Interviewer: The target is a nuclear transport factor 2 family protein from Actinomycetes: MGVSEVHTLGRRFAHALADKDVPQLKQLLATDVDFRGLTPMKFWEAQDQDATIEIMLGTWFAPHENIDAILELNENDAVEDTAHVSYRFAITTPDGPHTAEQQAYYRTAGEQISYLRILCSGFRPVVD

The starting nanobody, numbered sequentially along its chain, is: EVQLVESGGGLVQAGGSLRLSCVASGITIGGKALAWYRQPPGNERDWVATIARNAIFYADSVKGRFTVSRDNAKNTLYLQMNSLEPEDTATYYCWDLLRQIWGQGTLVTVSS

Computed backbone of the complex, before any changes:
């Protein structure tokens, strides 16, 4: 029997977000997750997993915007109880290709993310 | 059990209007992300509009002609379609983000 690769909650979250995998996001986020996000010029907050998913996939990476690939995925060492994951997405929008990068800090309760803070670069057009 | 049921489709002449309804059961739709899609005959399903907690989005092809709204008391999502064109002929579906479910669709035929 081989050793299965173990992914952190941060890496699993990044992949679930990129795939817009709502069932997986519901497994990864605590039902009462304390969420805050900062996008250019706007602050976002939610106190449960449903509202958090609605922000991330209903507004940030909305149905008309497709995440085509994870261009980068990084994790720094945790600072005490606070872990980190960062990722950069290739995104197709109606206005053409874009990239977006997010820096996420999170805390864990059990096997779930209970505290989540995301800073987003915004969608940046890919130009030649 | 979550269900979405569209209605209001039909035959209309170009330049006309229709109002589609999507009645939800098993969830409350207030503050939730829902979308309208349409599938023209022989083509793939295309995104039309999204209503989310803090934003409303429209495809360029319908912007200014279609309006999405919801009535929380009736748990119903609406699509008001004005200045209809033959290219709007399609089966229209509502879709719920959080449950990843589709309605059965309602056919809109726009004659020239």
């Amino acid at each position: 029997m081989g050793v299965s690769e173990v992914h952190t909650l941060g890496r699993r979250f990044a992949h679930a977000l990129a795939d817009k995998d709502v069932p997986q996001l519901k497994q990864l986020l605590a039902t009462d997750v304390d969420f805050r996000g900062l996008t250019p010029m706007k602050f976002w907050e939610a106190q449960d997993q449903d509202a958090t998913i609605e922000i991330m996939l209903g507004t940030w990476f909305a149905p008309h915007e497709n995440i085509d690939a994870i261009l980068e995925l990084n994790e720094n060492d945790a600072v005490e109880d606070t872990a980190h994951v960062s990722y950069r997405f290739a995104i197709t929008t109606p206005d053409g290709p874009h990239t977006a990068e997010q820096q996420a800090y999170y805390r864990t309760a059990g096997e779930q993310i209970s505290y989540l803070r995301i800073l987003c670069s915004g969608f940046r057009p890919v130009v030649d | 059990e979550v269900q979405l049921v569209e209605s209001g489709g039909g035959l209309v002449q170009a330049g006309g209007s229709l109002r589609l309804s999507c009645v939800a059961s098993g969830i409350t739709i207030g503050g939730k992300a829902l979308a309208w899609y349409r599938q023209p005959p022989g083509n793939e399903r295309d995104w039309v509009a999204t209503i989310a907690r803090n934003a409303i989005f429209y495809a360029d092809s319908v912007k200014g002609r279609f309006t999405v709204s919801r009535d929380n008391a009736k748990n119903t999502l609406y699509l008001q379609m004005n200045s209809l064109e033959p290219e709007d002929t399609a089966t229209y579906y509502c879709w719920d983000l959080l449950r990843q479910i589709w309605g059965q669709g309602t056919l809109v035929t726009v004659s020239s």

Designer: All structures and binding effects here are computed predictions, not laboratory measurements.

Interviewer: How does L97→Y/R99→N, in the binder's CDR3, affect the favourability of binding?

Designer: It is predicted to fall sharply. Originally, L97 rests against target E54 and L57, while R99 lies near the like charge of target K26. The mutant has no reliable pose, so contacts cannot tell us which substitution is responsible.

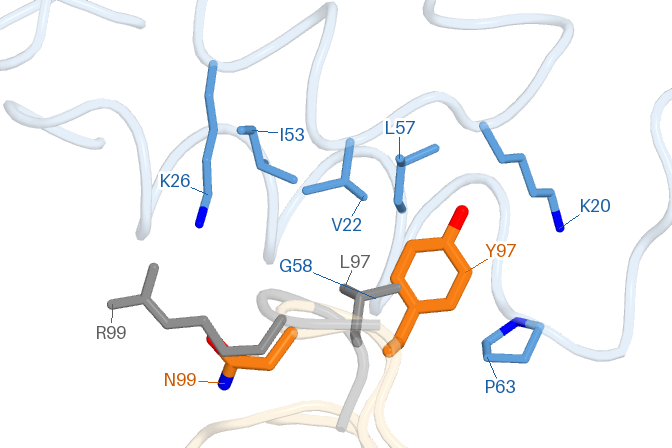
L97→Y/R99→N near target K26, I53 and L57, with old side chains gray, new ones orange and target residues blue. In every panel, a dashed line is a polar contact in that particular model; a bond that most other predictions lack is treated as absent in the text.

Interviewer: Were the binder to carry A35→V/N54→E, how would it fare?

Designer: Likely better, so this becomes the current lead. In CDR1, A35 has no steady contact, whereas the larger valine reaches target P63. In CDR2, position 54 trades packing against target W44 for a salt bridge with target K42. Either could help, though binder W95 loses touch with P63.

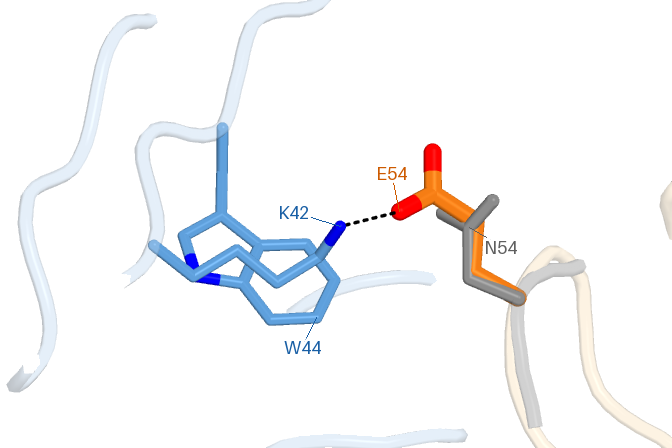
N54→E beside target K42 and W44.

Interviewer: Imagine the current lead with E54→I/L98→F. How does its affinity compare?

Designer: It is predicted to be much lower. Isoleucine lies against target W44 but cannot keep the salt bridge to K42, a plausible cost. In CDR3, phenylalanine retains leucine's packing with target K26, D50 and I53 and adds target E54, but the backbone hydrogen bond to K26 disappears.

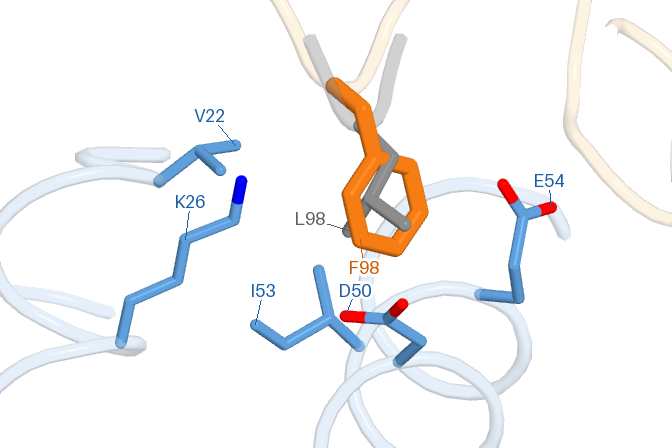
L98→F among target K26, D50, I53 and E54.

Interviewer: Would R99→W/Q100→M, also in CDR3, leave binding unaffected?

Designer: No, predicted binding drops steeply. Tryptophan removes the like charge near target K26 but finds no steady partner. Methionine keeps glutamine's contact with target V22 and adds P23, while binder L97 slips off target P63. These small shifts do not readily explain the loss.

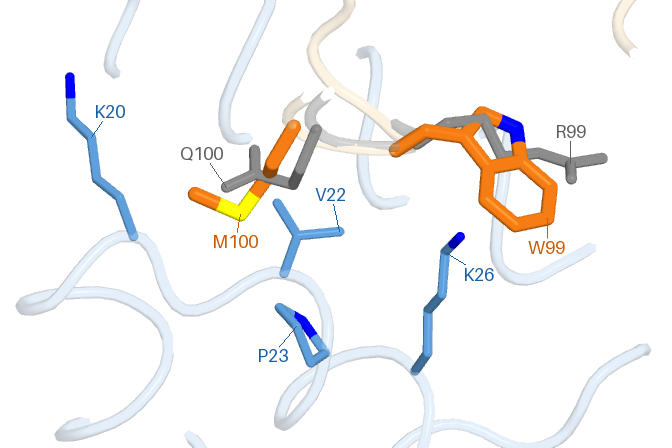
R99→W/Q100→M near target K20, V22, P23 and K26.

Interviewer: Consider A33→T/F57→D. Does it raise, lower or preserve binding?

Designer: It raises predicted binding, and both substitutions join the current lead. In CDR1, alanine offers only a backbone hydrogen bond to target E54. Threonine keeps that, adds another through its side chain, and nestles against target G58 and P63. In CDR2, aspartate touches target H64 as phenylalanine did, and binder T50 gains a hydrogen bond to that histidine. Threonine's hydroxyl and methyl seem well suited here, but the pair shares the credit.

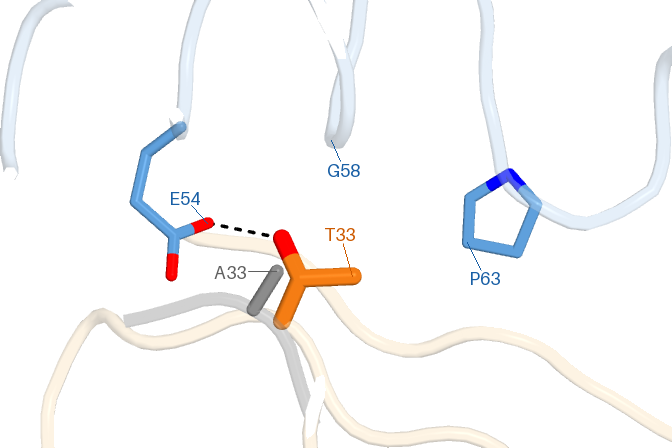
A33→T with target E54, G58 and P63.

Interviewer: What affinity change is expected for L97→Y/L98→R?

Designer: A large decrease. In the current lead, L97 touches target L57, and L98 meets target D50, I53 and E54 and hydrogen-bonds to K26 through its backbone. The mutant has no dependable pose. Both mutants with Y97 behave this way, hinting that its ring fits poorly.

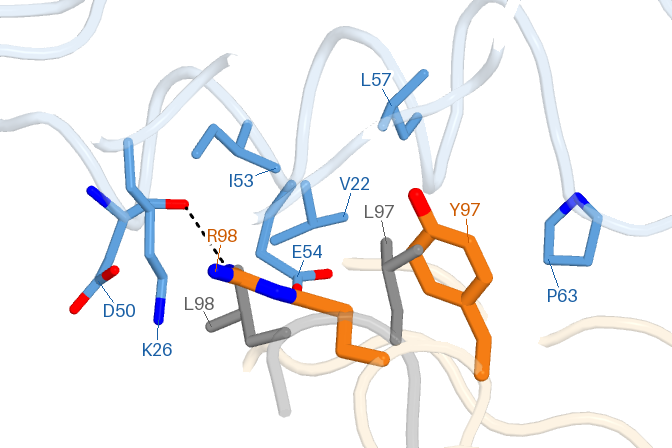
L97→Y/L98→R near target K26, D50, I53, E54 and L57.

Interviewer: What does A52→T/Q100→F do to the favourability of binding?

Designer: It goes down greatly in the prediction. In CDR2, alanine only grazes target G58 and T59, and threonine just G58. Phenylalanine extends position 100 from target V22 to P23. Meanwhile, binder T33 loses target P63 and binder T50 loses H64, so the pair may unsettle the central contacts.

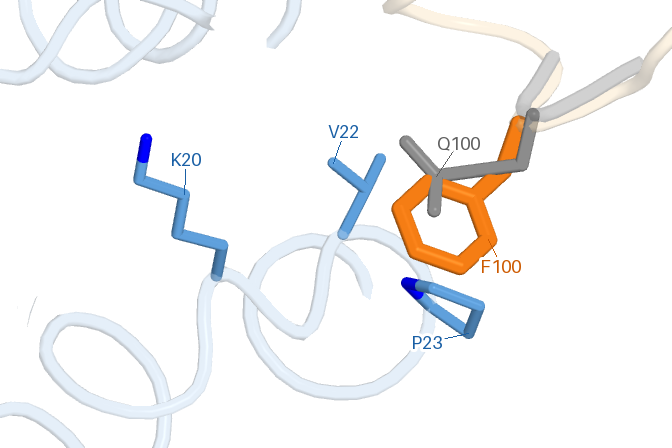
Q100→F beside target K20, V22 and P23.

Interviewer: How would a binder with V35→T/L98→F fare against the current lead?

Designer: Likely far worse. Threonine is valine's size but polar, and it hardly reaches target P63, weakening a hydrophobic contact. F98 sits against target K26, D50 and I53, again without leucine's backbone hydrogen bond. New contacts from binder W47 to target P94 and binder Q100 to target K20 apparently cannot compensate.

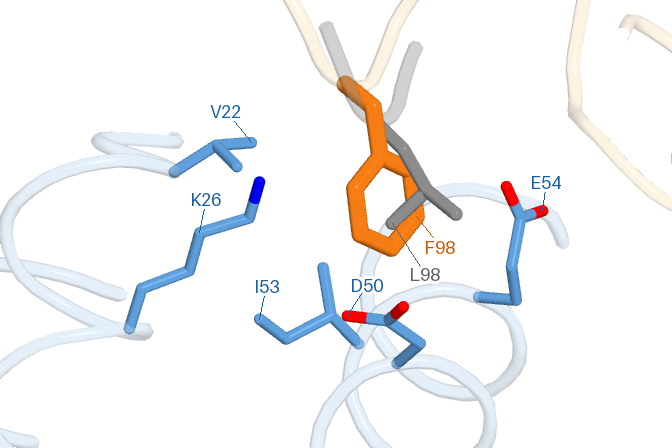
L98→F with target V22, K26, D50, I53 and E54.

Interviewer: Suppose the only difference is L97→V/L98→F. How does affinity compare?

Designer: It is expected to be far lower. The leucines cover target D50, I53, E54 and L57, but their replacements yield no trustworthy pose. Valine may be too short or phenylalanine too bulky; the pairing cannot separate them.

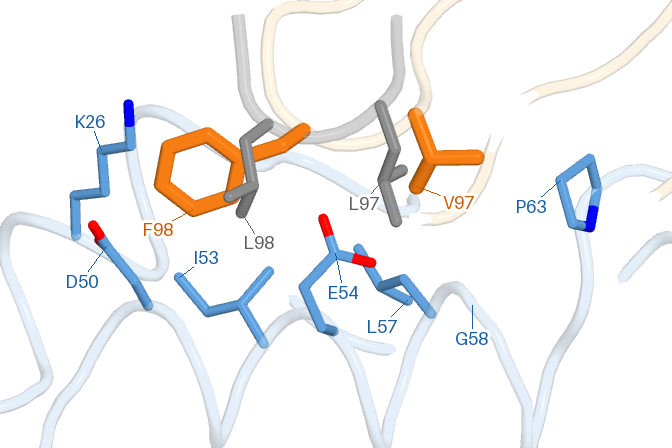
L97→V/L98→F near target K26, I53, E54 and L57.

Interviewer: Is binding indifferent to T33→N/T50→V?

Designer: No, it is predicted to weaken greatly. Asparagine still hydrogen-bonds to target E54 and touches G58, but loses threonine's backbone bond and its contact with P63. In CDR2, valine stays against target H64, loses P63, and has no hydroxyl for the hydrogen bond. Binder D57 bonds to H64 instead, seemingly without making up the difference.

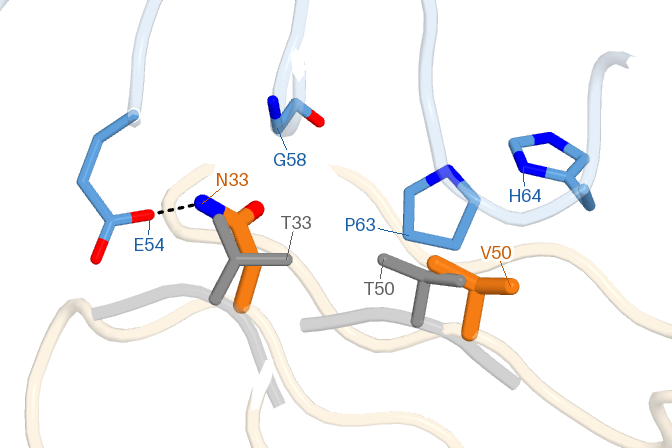
T33→N/T50→V with target E54, G58, P63 and H64.

Interviewer: Does T33→S/L98→R raise, lower or preserve binding?

Designer: It lowers modelled binding substantially. Serine keeps both hydrogen bonds to target E54 but, lacking threonine's methyl, loses the packing with G58 and P63. Arginine gives up leucine's contacts and only brushes target V22, K26 and E54. Its length, or its positive charge near K26, may be unwelcome.

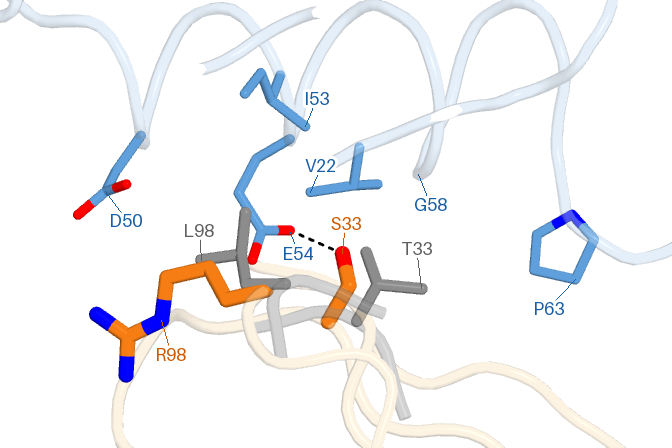
T33→S/L98→R near target V22, E54, G58 and P63.

Interviewer: What change do you expect from T50→L/L98→R?

Designer: A large decrease in predicted affinity. Leucine retains threonine's packing with target P63 and H64, but the hydrogen bond to H64 again passes to binder D57. R98 once more only skims the target. Both hydrophobic replacements at 50 fare poorly, suggesting the hydroxyl matters, although neither comes alone.

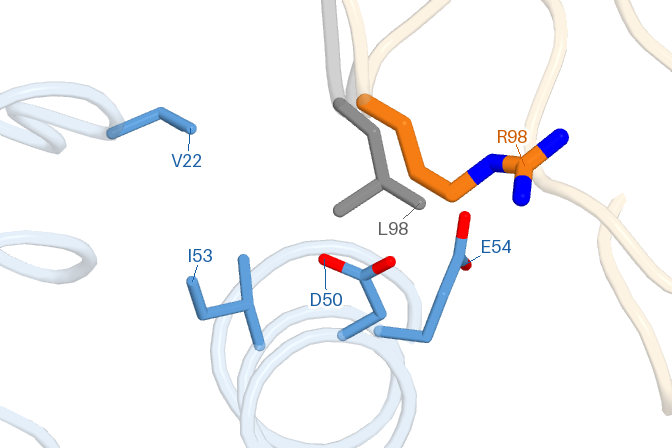
L98→R beside target V22, D50, I53 and E54.

Interviewer: How is the favourability of binding affected by A52→N/L98→P?

Designer: It goes up in the prediction, making this the current lead. Where alanine scarcely reaches, asparagine hydrogen-bonds to the backbone of target G58 and lies against G58 and T59. Binder R53 gains target I55, binder E54 gains W44, and binder W47 gains P94. Proline gives up leucine's packing and backbone bond, so those appear dispensable here. It might reshape the loop helpfully, as binder R99 no longer sits near target K26, but neither substitution is isolated.

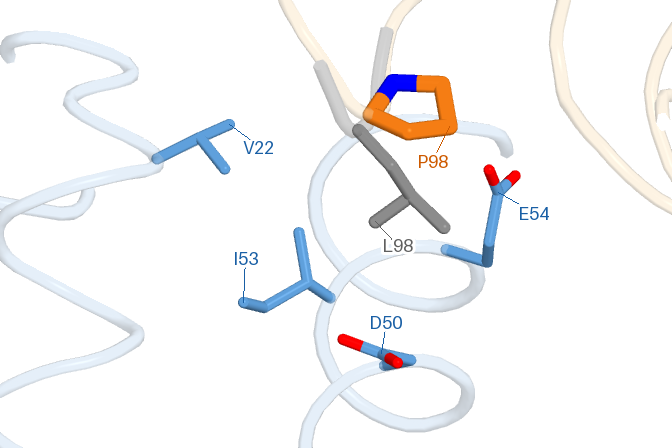
L98→P near target V22, D50, I53 and E54.

Interviewer: Were the current lead to carry T33→Y/E54→I, how would it do?

Designer: Likely much worse, and no convincing pose emerges. Tyrosine may crowd the space T33 fills between target E54, G58 and P63. Isoleucine also cannot make the salt bridge from binder E54 to target K42.

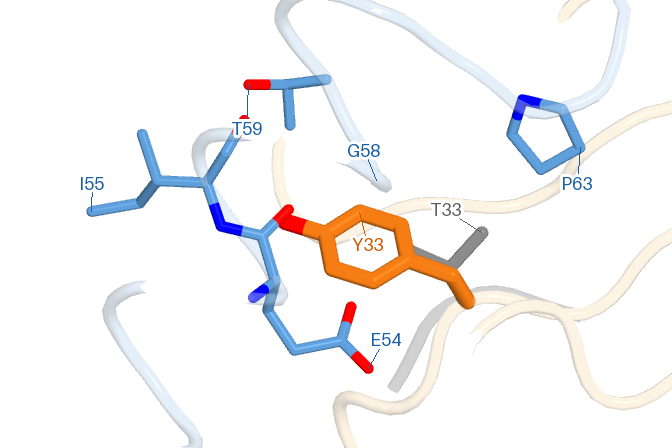
T33→Y laid onto the earlier design's pose, with target E54, G58 and P63.

Interviewer: Imagine it with N52→D/L97→M instead. Where does affinity land?

Designer: Far lower, by prediction, with the pose uncertain. N52 hydrogen-bonds to the backbone of target G58, and aspartate lacks its amide donor. Flexible methionine may also fit target E54 and L57 less well than leucine. Both explanations are inferences.

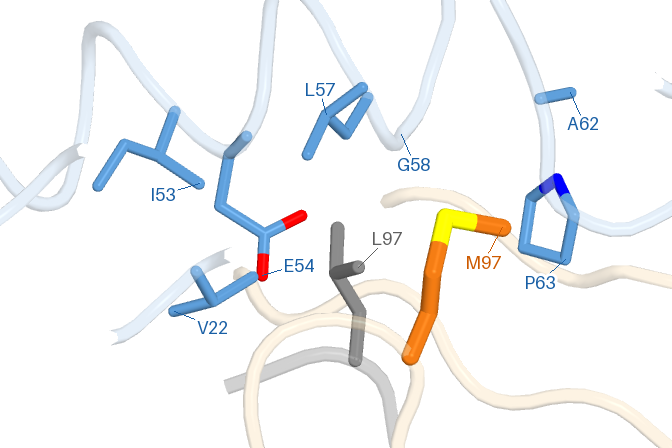
L97→M laid onto the earlier design's pose, near target E54, L57 and P63.

Interviewer: Would R53→N/P98→G leave binding unaffected?

Designer: Yes, predicted binding is essentially unchanged, and the current lead stays. In CDR2, asparagine loses arginine's contacts with target I55 and T59. Glycine restores the backbone hydrogen bond to target K26 that proline cannot donate. The changes may offset each other, or both may matter little.

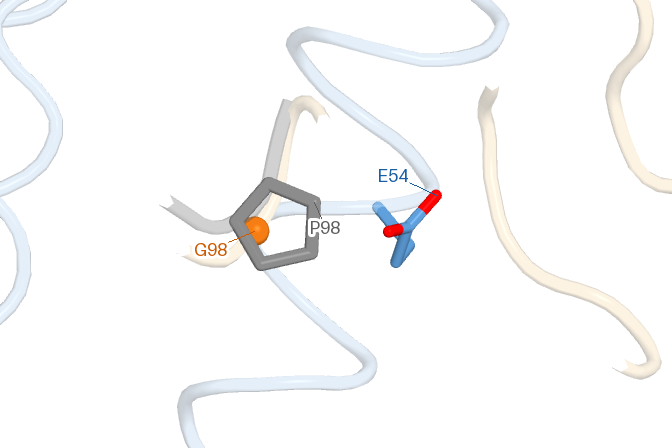
P98→G beside target E54.

Interviewer: Which design comes out best overall?

Designer: The one carrying A33→T/A35→V/A52→N/N54→E/F57→D/L98→P. It has a confidently modelled interface and is predicted to bind far better than the starting nanobody: EVQLVESGGGLVQAGGSLRLSCVASGITIGGKTLVWYRQPPGNERDWVATINREAIDYADSVKGRFTVSRDNAKNTLYLQMNSLEPEDTATYYCWDLPRQIWGQGTLVTVSS

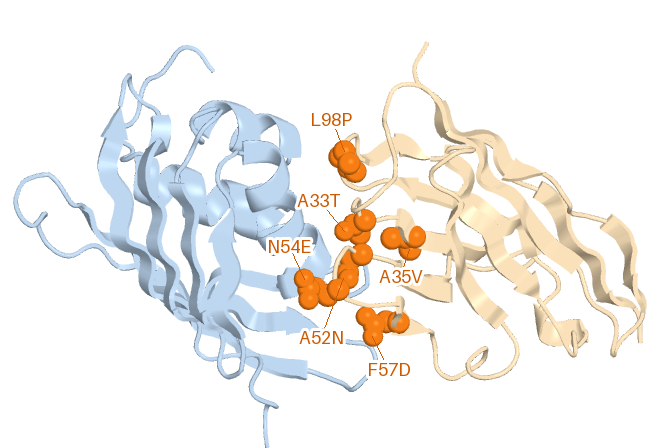
The final complex, with the target pale blue, the binder pale orange and side chains that differ from the start as orange spheres.

Interviewer: What does this target want from a binder?

Designer: The predictions favor compact side chains that combine packing with hydrogen bonding along target E54 to H64. On the binder, that means threonine at 33 for target E54, G58 and P63, threonine at 50 for H64, and asparagine at 52 for the G58 backbone. They also favor valine at 35 against P63, glutamate at 54 opposite K42, and leucine at 97 against L57. Binder W47, D57 and W95 support the contact around H64 and P63, while Q100 meets K20 and V22.

Position 98 accommodates proline or glycine, whereas every mutant with phenylalanine or arginine there fares badly. The predictions also discourage replacing L97, losing the polar groups at 50 and 54, or putting methionine or phenylalanine at 100. Since substitutions always come in pairs, each preference for a single position remains an inference.